Designing a nanobody against nitrogen regulatory protein P-II

This site on nitrogen regulatory protein P-II from Negativicutes presents two kinds of chemistry side by side: strands with exposed hydrophobic side chains, and a helix bearing both positive and negative charges. A binder has to cover the greasy surface without burying those charges unpaired.

Target sequence: MKITKVEIITRASKLEELKQALNDIGVLGMTVSQVFGCGLSKGHTEVYRGKEYDINLVPKIKLETVVCEIPVERVLEVAQKAVRTGNIGDGKIFVYELTDAVRIRTGDRGPEAIMDTK

Starting nanobody (VHH): EVQLLESGGGEVQPGGSLRLSCAASGFTLSSYWTSWYRQAPGKQREWVSTILSSGSTLYAESVKGRFTISRDNAKNTLYLQMSSLRAEDTAVYYCATLITEPGGGEPSMKMYWGQGTLVTVKP

This is the structural model for those sequences.
């Protein structure tokens, strides 16, 4: 069973919609952090080796989740739909295939570290 | 209970000034990143400004040089000083904070919003 990490970086104002969309398809375990997005924009310039760069930090959220039973394509579909406006700043989703996982409390490995099996 | 309450909105002529306030309760403002957002009719809510826990400030390009975010830690209150106001600044202004909720086994984060205060810049 593949263990996939999905990392979503997007607008902080979309966090509650994103959480709800993921919850609706059974994604429950999530980690959220506040990060900066850095890009080049008009009006703020930094000169490096004779070239102008406009550096502007914008607050974003990073939401991470790990799935194994839920299809990754479903996660991508609902996440994109929840946060997309069509404008610059919508963010990106990164997908990582994990080689292993460990539940610290129990030592469970792989999918058992992720799944709630009874 | 976390609550945010905005005030100070109103009508103003172009070029005018207003100061918005956001009274916070249930958490310490200086421990979190706190922000102003705004939403004009029919538009997406947009980020305006953020003050970090360190006191460092960030601004959207459209408001740089005209708006100043600040806070009063003793009053646990966030401010937005707006000057050189334009018709395009007409919106409902919200304060917002992303807060770590103490939970059962896993910490989680939740975005809290105020109710908003209307700023109208006359044409």
């Amino acid at each position: 069973m593949k263990i996939t990490k999905v990392e979503i970086i997007t607008r902080a104002s979309k966090l509650e919609e994103l959480k709800q969309a993921l919850n609706d398809i059974g994604v429950l375990g999530m980690t959220v952090s506040q990060v900066f997005g850095c890009g080049l924009s008009k009006g703020h310039t930094e000169v490096y080796r004779g070239k102008e760069y406009d550096i502007n930090l914008v607050p974003k959220i990073k939401l991470e989740t790990v799935v194994c039973e839920i299809p990754v394509e479903r996660v991508l579909e609902v996440a994109q739909k929840a946060v997309r406006t069509g404008n610059i700043g919508d963010g990106k989703i990164f997908v990582y295939e994990l080689t292993d996982a460990v539940r610290i409390r129990t030592g469970d490995r792989g999918p058992e570290a992720i799944m709630d099996t009874k | 209970e976390v609550q945010l309450l905005e005030s100070g909105g109103g009508e103003v002529q172009p070029g005018g000034s207003l100061r918005l306030s956001c009274a916070a309760s249930g958490f310490t403002l200086s421990s979190y990143w706190t922000s102003w957002y705004r939403q004009a009719p029919g538009k997406q809510r947009e980020w305006v400004s953020t003050i970090l826990s360190s006191g460092s400030t960030l601004y959207a390009e459209s408001v740089k040089g005209r708006f100043t975010i600040s806070r009063d830690n003793a009053k646990n209150t966030l401010y937005l000083q707006m000057s050189s106001l334009r018709a395009e600044d007409t919106a409902v202004y919200y304060c917002a904070t992303l807060i770590t909720e103490p939970g059962g086994g896993e910490p989680s984060m939740k975005m809290y919003w105020g109710q908003g205060t209307l700023v109208t810049v006359k044409p």

Every structure and binding outcome here comes from computation, not measurement. Residues are numbered sequentially along each chain, without an antibody scheme. Each candidate is made from, and compared with, the best design so far, called the reference.

The first candidate combines L98F and M111Q in CDR3. L98 rests against target Q34, while M111 touches target A12 and makes a backbone hydrogen bond to target E16. The pair is predicted to destabilize the complex. No reliable binding geometry emerges, and the effects of the bulkier ring and the polar amide cannot be separated.

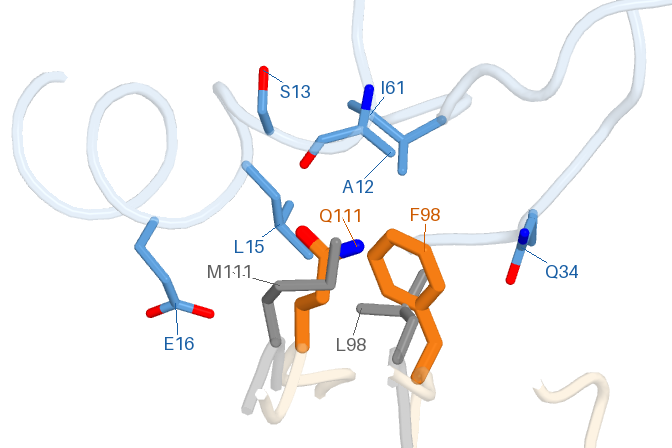
L98F and M111Q near target A12, E16 and Q34, with old side chains gray, new ones orange and target residues blue. Only one of the repeated predictions is pictured each time, with dashes for its possible hydrogen bonds; the text follows the consensus of the predictions, so the two can differ.

Next come L52V in CDR2 and K110R in CDR3. L52 lies against target F36, and K110 grazes target E16 and K19. Predicted binding is essentially unchanged, so the reference stays. Both new residues repeat the old contacts, as is plausible for such conservative substitutions.

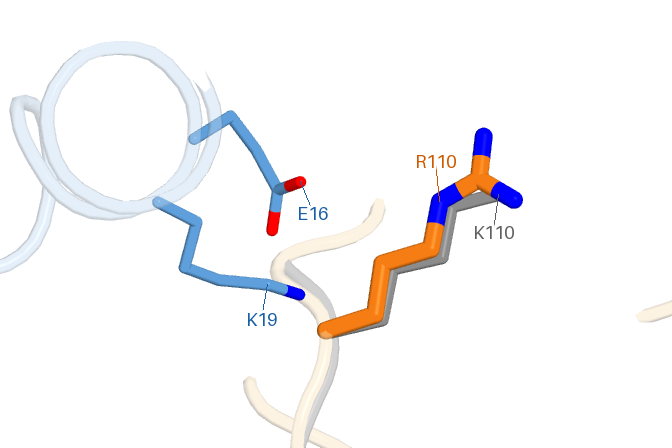
K110R beside target E16 and K19.

W33T replaces the CDR1 tryptophan that covers target Q34 and F36. This candidate is a poorer predicted binder and cannot be placed with confidence. Threonine is probably too small to replace the broad indole face against the strand.

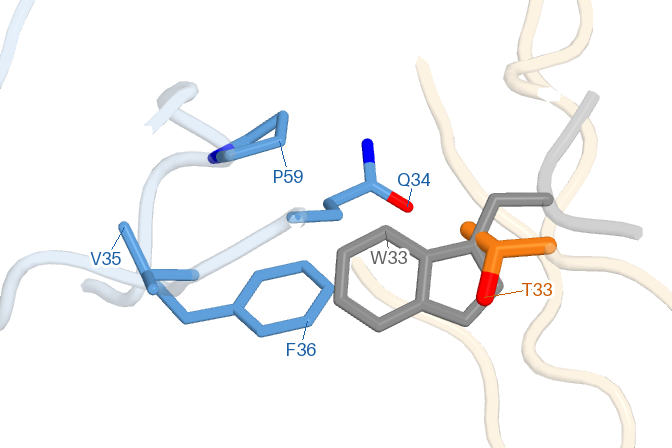
W33T beside target Q34 and F36.

T34M changes a CDR1 residue with no steady target contact, and M111A shortens the side chain lying on target A12. Together they are predicted to improve binding, and the candidate becomes the reference. Binder M34 also lacks a steady contact, while A111 keeps the backbone hydrogen bond to target E16 and now packs against that residue. A small side chain may seat the loop better on the helix, though M34 could contribute indirectly.

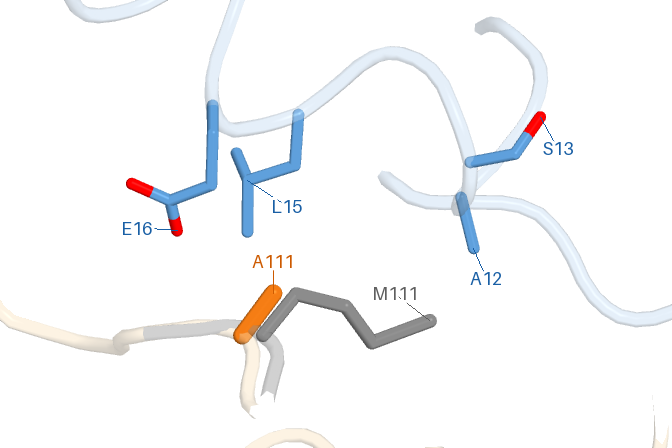
M111A beside target A12 and E16.

P107D and S108D put two acids into CDR3, where P107 leans on target K19 and S108 hydrogen-bonds to the backbone of target V32. The substitutions are predicted to impair binding. The arrangement of the complex is uncertain, but losing proline's rigidity or placing like charges together may unsettle the loop.

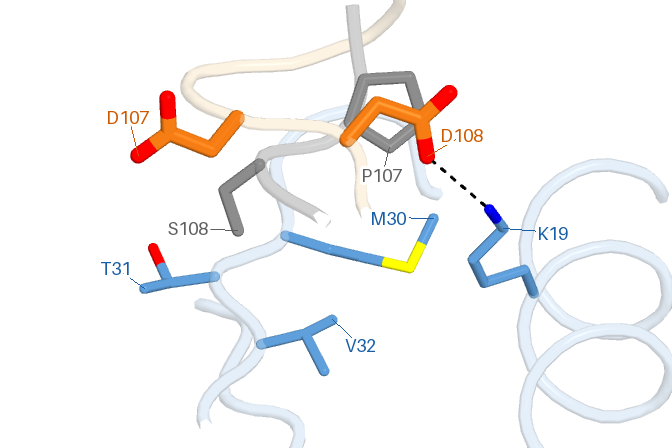
P107D and S108D near target K19 and V32.

Another candidate pairs W33N with P107D, replacing the ring on target Q34 and F36 and the proline on target K19. It is a much poorer predicted binder, with no dependable placement. Loss of aromatic packing would agree with W33T, although the aspartate may add to the cost.

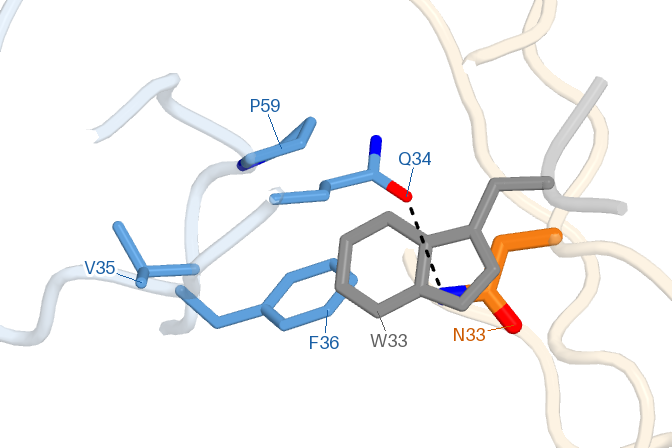
W33N beside target Q34 and F36.

T50S trims a CDR2 residue that only brushes target P59, while P107W replaces the proline against target K19. The combination is predicted to destabilize the complex greatly. Its contacts cannot be assigned. Tryptophan may crowd or reshape the loop, but its effect is not isolated.

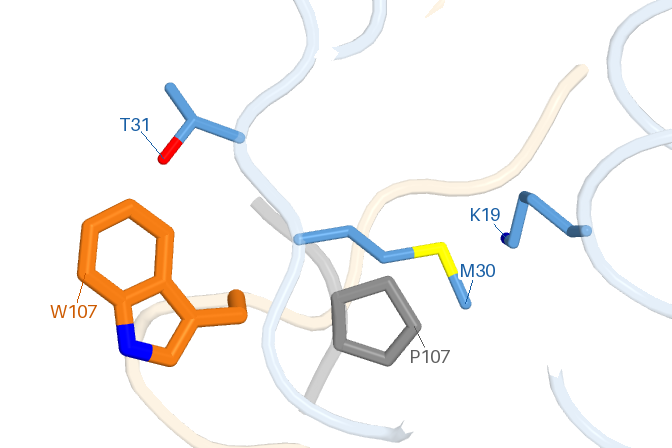
P107W near target K19 and M30.

P107Q and S108A again alter the residues touching target K19 and the V32 backbone. Predicted binding holds about level, and the reference is retained. Q107 settles against target M30, while A108 has no lasting contact. The new packing may offset what is lost, and neither proline nor serine appears indispensable.

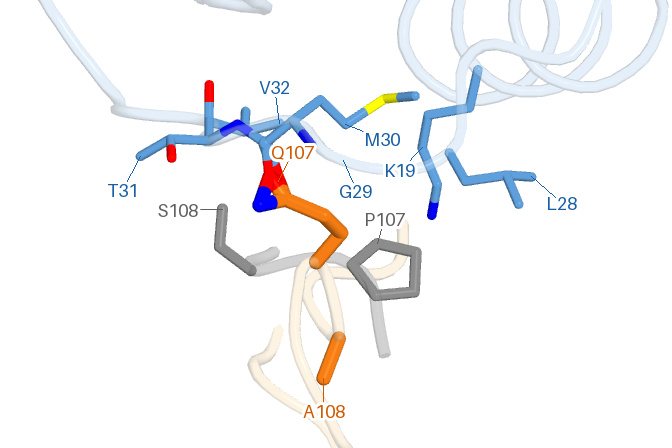
P107Q and S108A near target K19, M30 and V32.

L58F enlarges a CDR2 residue on target F36, and A111Y enlarges the alanine against target E16. The result is a poorer predicted binder without a well-defined position on the target. Either ring could be too bulky for its surroundings.

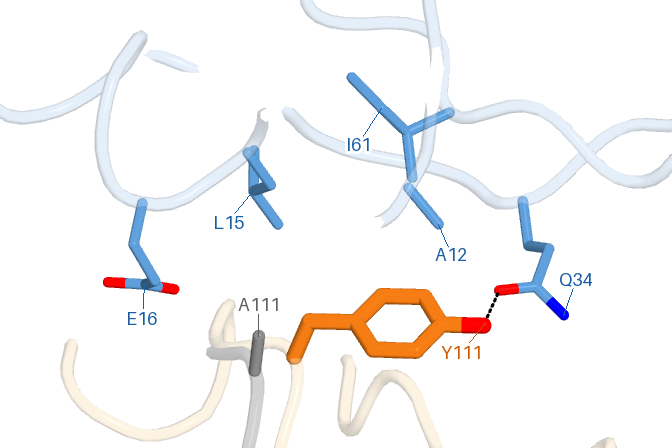
A111Y near target A12, L15 and E16.

S56R places a long, positive side chain at a CDR2 position with no consistent target contact. It is predicted to stabilize the complex and is carried forward. R56 only skims target L57, so the contacts do little to explain the gain.

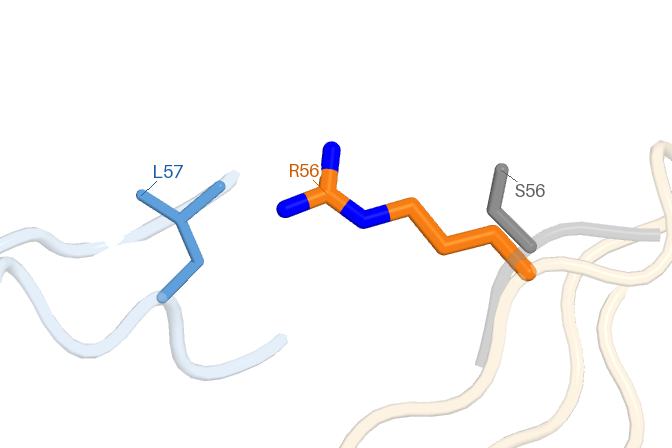
S56R beside target L57.

G103K and S108D alter CDR3 residues that, in this reference, both lack steady target contacts. They are predicted to improve binding greatly, and both enter the reference. D108 forms a salt bridge with target K19, binder M109 gains packing against target L15, and K103 finds no regular partner. The charge pair is the likeliest explanation, though K103 may help indirectly. The earlier loss with S108D came alongside P107D and in a different reference, suggesting that context matters.

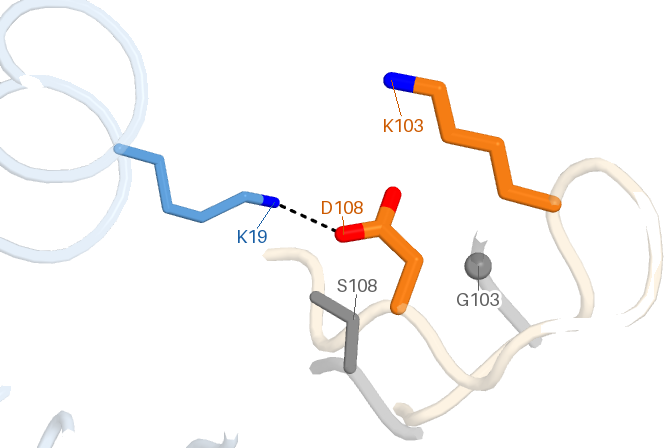
G103K and S108D, with target K19.

W33R replaces the tryptophan now spanning target Q34, F36 and P59, and R56K changes the arginine grazing target L57. This candidate is predicted to impair binding severely, and no trustworthy geometry results. A flexible, charged side chain is probably a poor replacement for indole on this largely hydrophobic patch, though K56 may share responsibility.

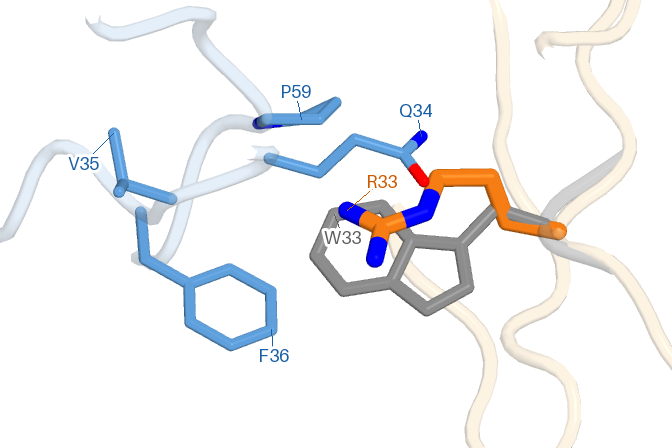
W33R laid onto the earlier design's pose, near target Q34, F36 and P59.

M109F changes a CDR3 methionine that nestles among target L15, V32 and Q34 and makes a backbone hydrogen bond to target K19. A much poorer predicted binder results. F109 keeps the other contacts but loses target L15. The rigid ring apparently cannot fit between helix and strand as flexible methionine does.

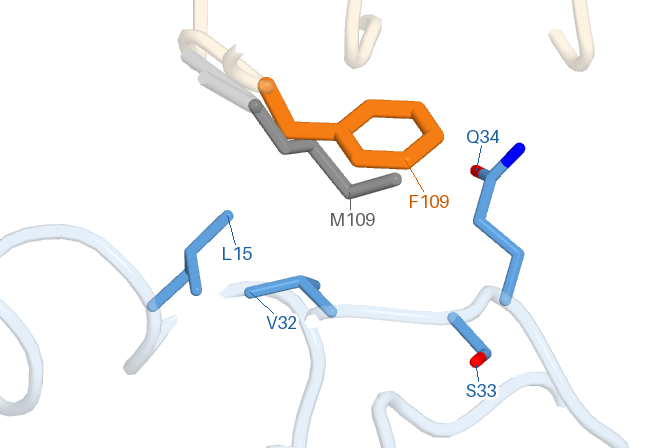
M109F among target L15, V32 and Q34.

D108T removes the carboxylate paired with target K19. It is predicted to destabilize the complex substantially. Neutral T108 makes only glancing contact with that lysine, and because this substitution stands alone, it supports the salt bridge as a major contributor.

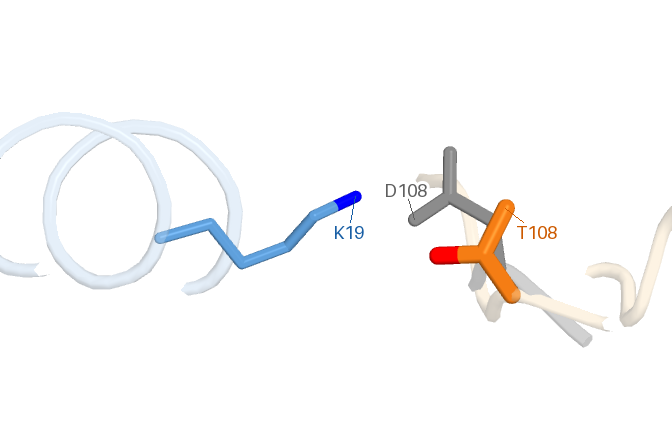
D108T beside target K19.

K110Y replaces a lysine lightly touching target L15, E16 and K19, while A111R replaces the alanine on target E16. The pair is predicted to impair binding sharply, leaving the binding mode unresolved. Arginine could in principle pair with the glutamate, but two large side chains may not fit so close to the helix.

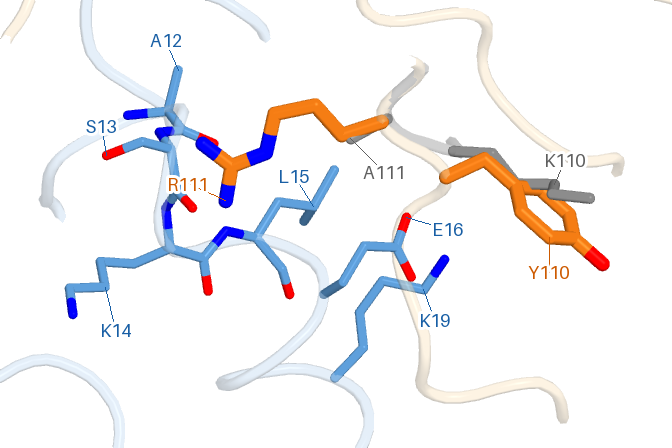
K110Y and A111R laid onto the earlier design's pose, near target L15, E16 and K19.

M109V shortens the methionine contacting target L15, V32 and Q34, and A111N adds an amide beside target E16. This is a poorer predicted binder. V109 no longer reaches target Q34, and binder L98 loses contact with target L15. N111 retains alanine's contacts and adds a hydrogen bond to the backbone of target A12, which seemingly does not repay the lost packing.

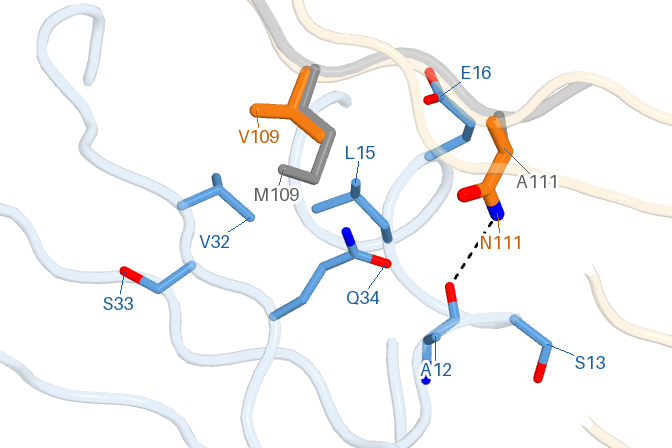
M109V and A111N near target A12, L15, E16 and Q34.

W33F shrinks the ring over target Q34, F36 and P59, while L58Y replaces the leucine on target F36 and L57. The candidate is predicted to destabilize the complex by a large margin. Y58 keeps leucine's partners, but F33 loses target P59. Aromatic character alone may be insufficient at binder position 33, although tyrosine's bulk could also cost something.

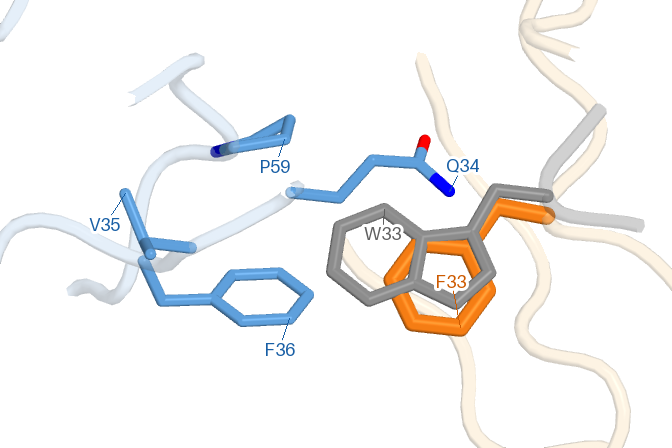
W33F beside target Q34, F36 and P59.

The best design overall carries T34M, S56R, G103K, S108D and M111A. It is a much better predicted binder than the starting nanobody, and its interface is modelled with confidence.

Final sequence: EVQLLESGGGEVQPGGSLRLSCAASGFTLSSYWMSWYRQAPGKQREWVSTILSSGRTLYAESVKGRFTISRDNAKNTLYLQMSSLRAEDTAVYYCATLITEPKGGEPDMKAYWGQGTLVTVKP

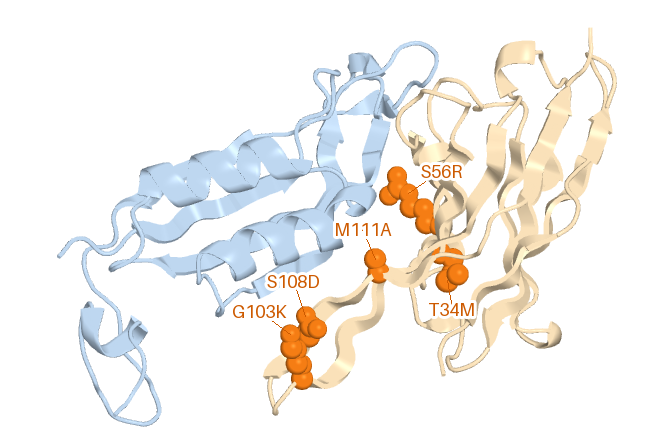
The final complex, with the target pale blue, the binder pale orange and side chains that differ from the start as orange spheres.

On the target's strands, the predictions favor broad hydrophobic coverage: binder W33 across target Q34, F36 and P59, with aliphatic residues at binder positions 52 and 58 against target F36. Arginine is favored over serine at binder position 56, for unclear reasons. The framework adds contacts whose importance is untested: binder W47 on target V58 and P59, Y37 and W113 on target S13, Q44 on target T85, and K64 with target N56.

Along the helix, the predictions favor an aspartate at binder position 108 to pair with target K19, a flexible methionine at 109 to reach target L15, V32 and Q34, and a small residue at 111 that keeps the backbone hydrogen bond to target E16. Binder L98 adds packing between helix and strand. The clearest things to avoid are replacing W33, neutralizing D108 and putting a ring at 109. Enlarging A111, or placing aspartate or tryptophan at 107, also looks unfavorable, though that evidence comes only from paired substitutions.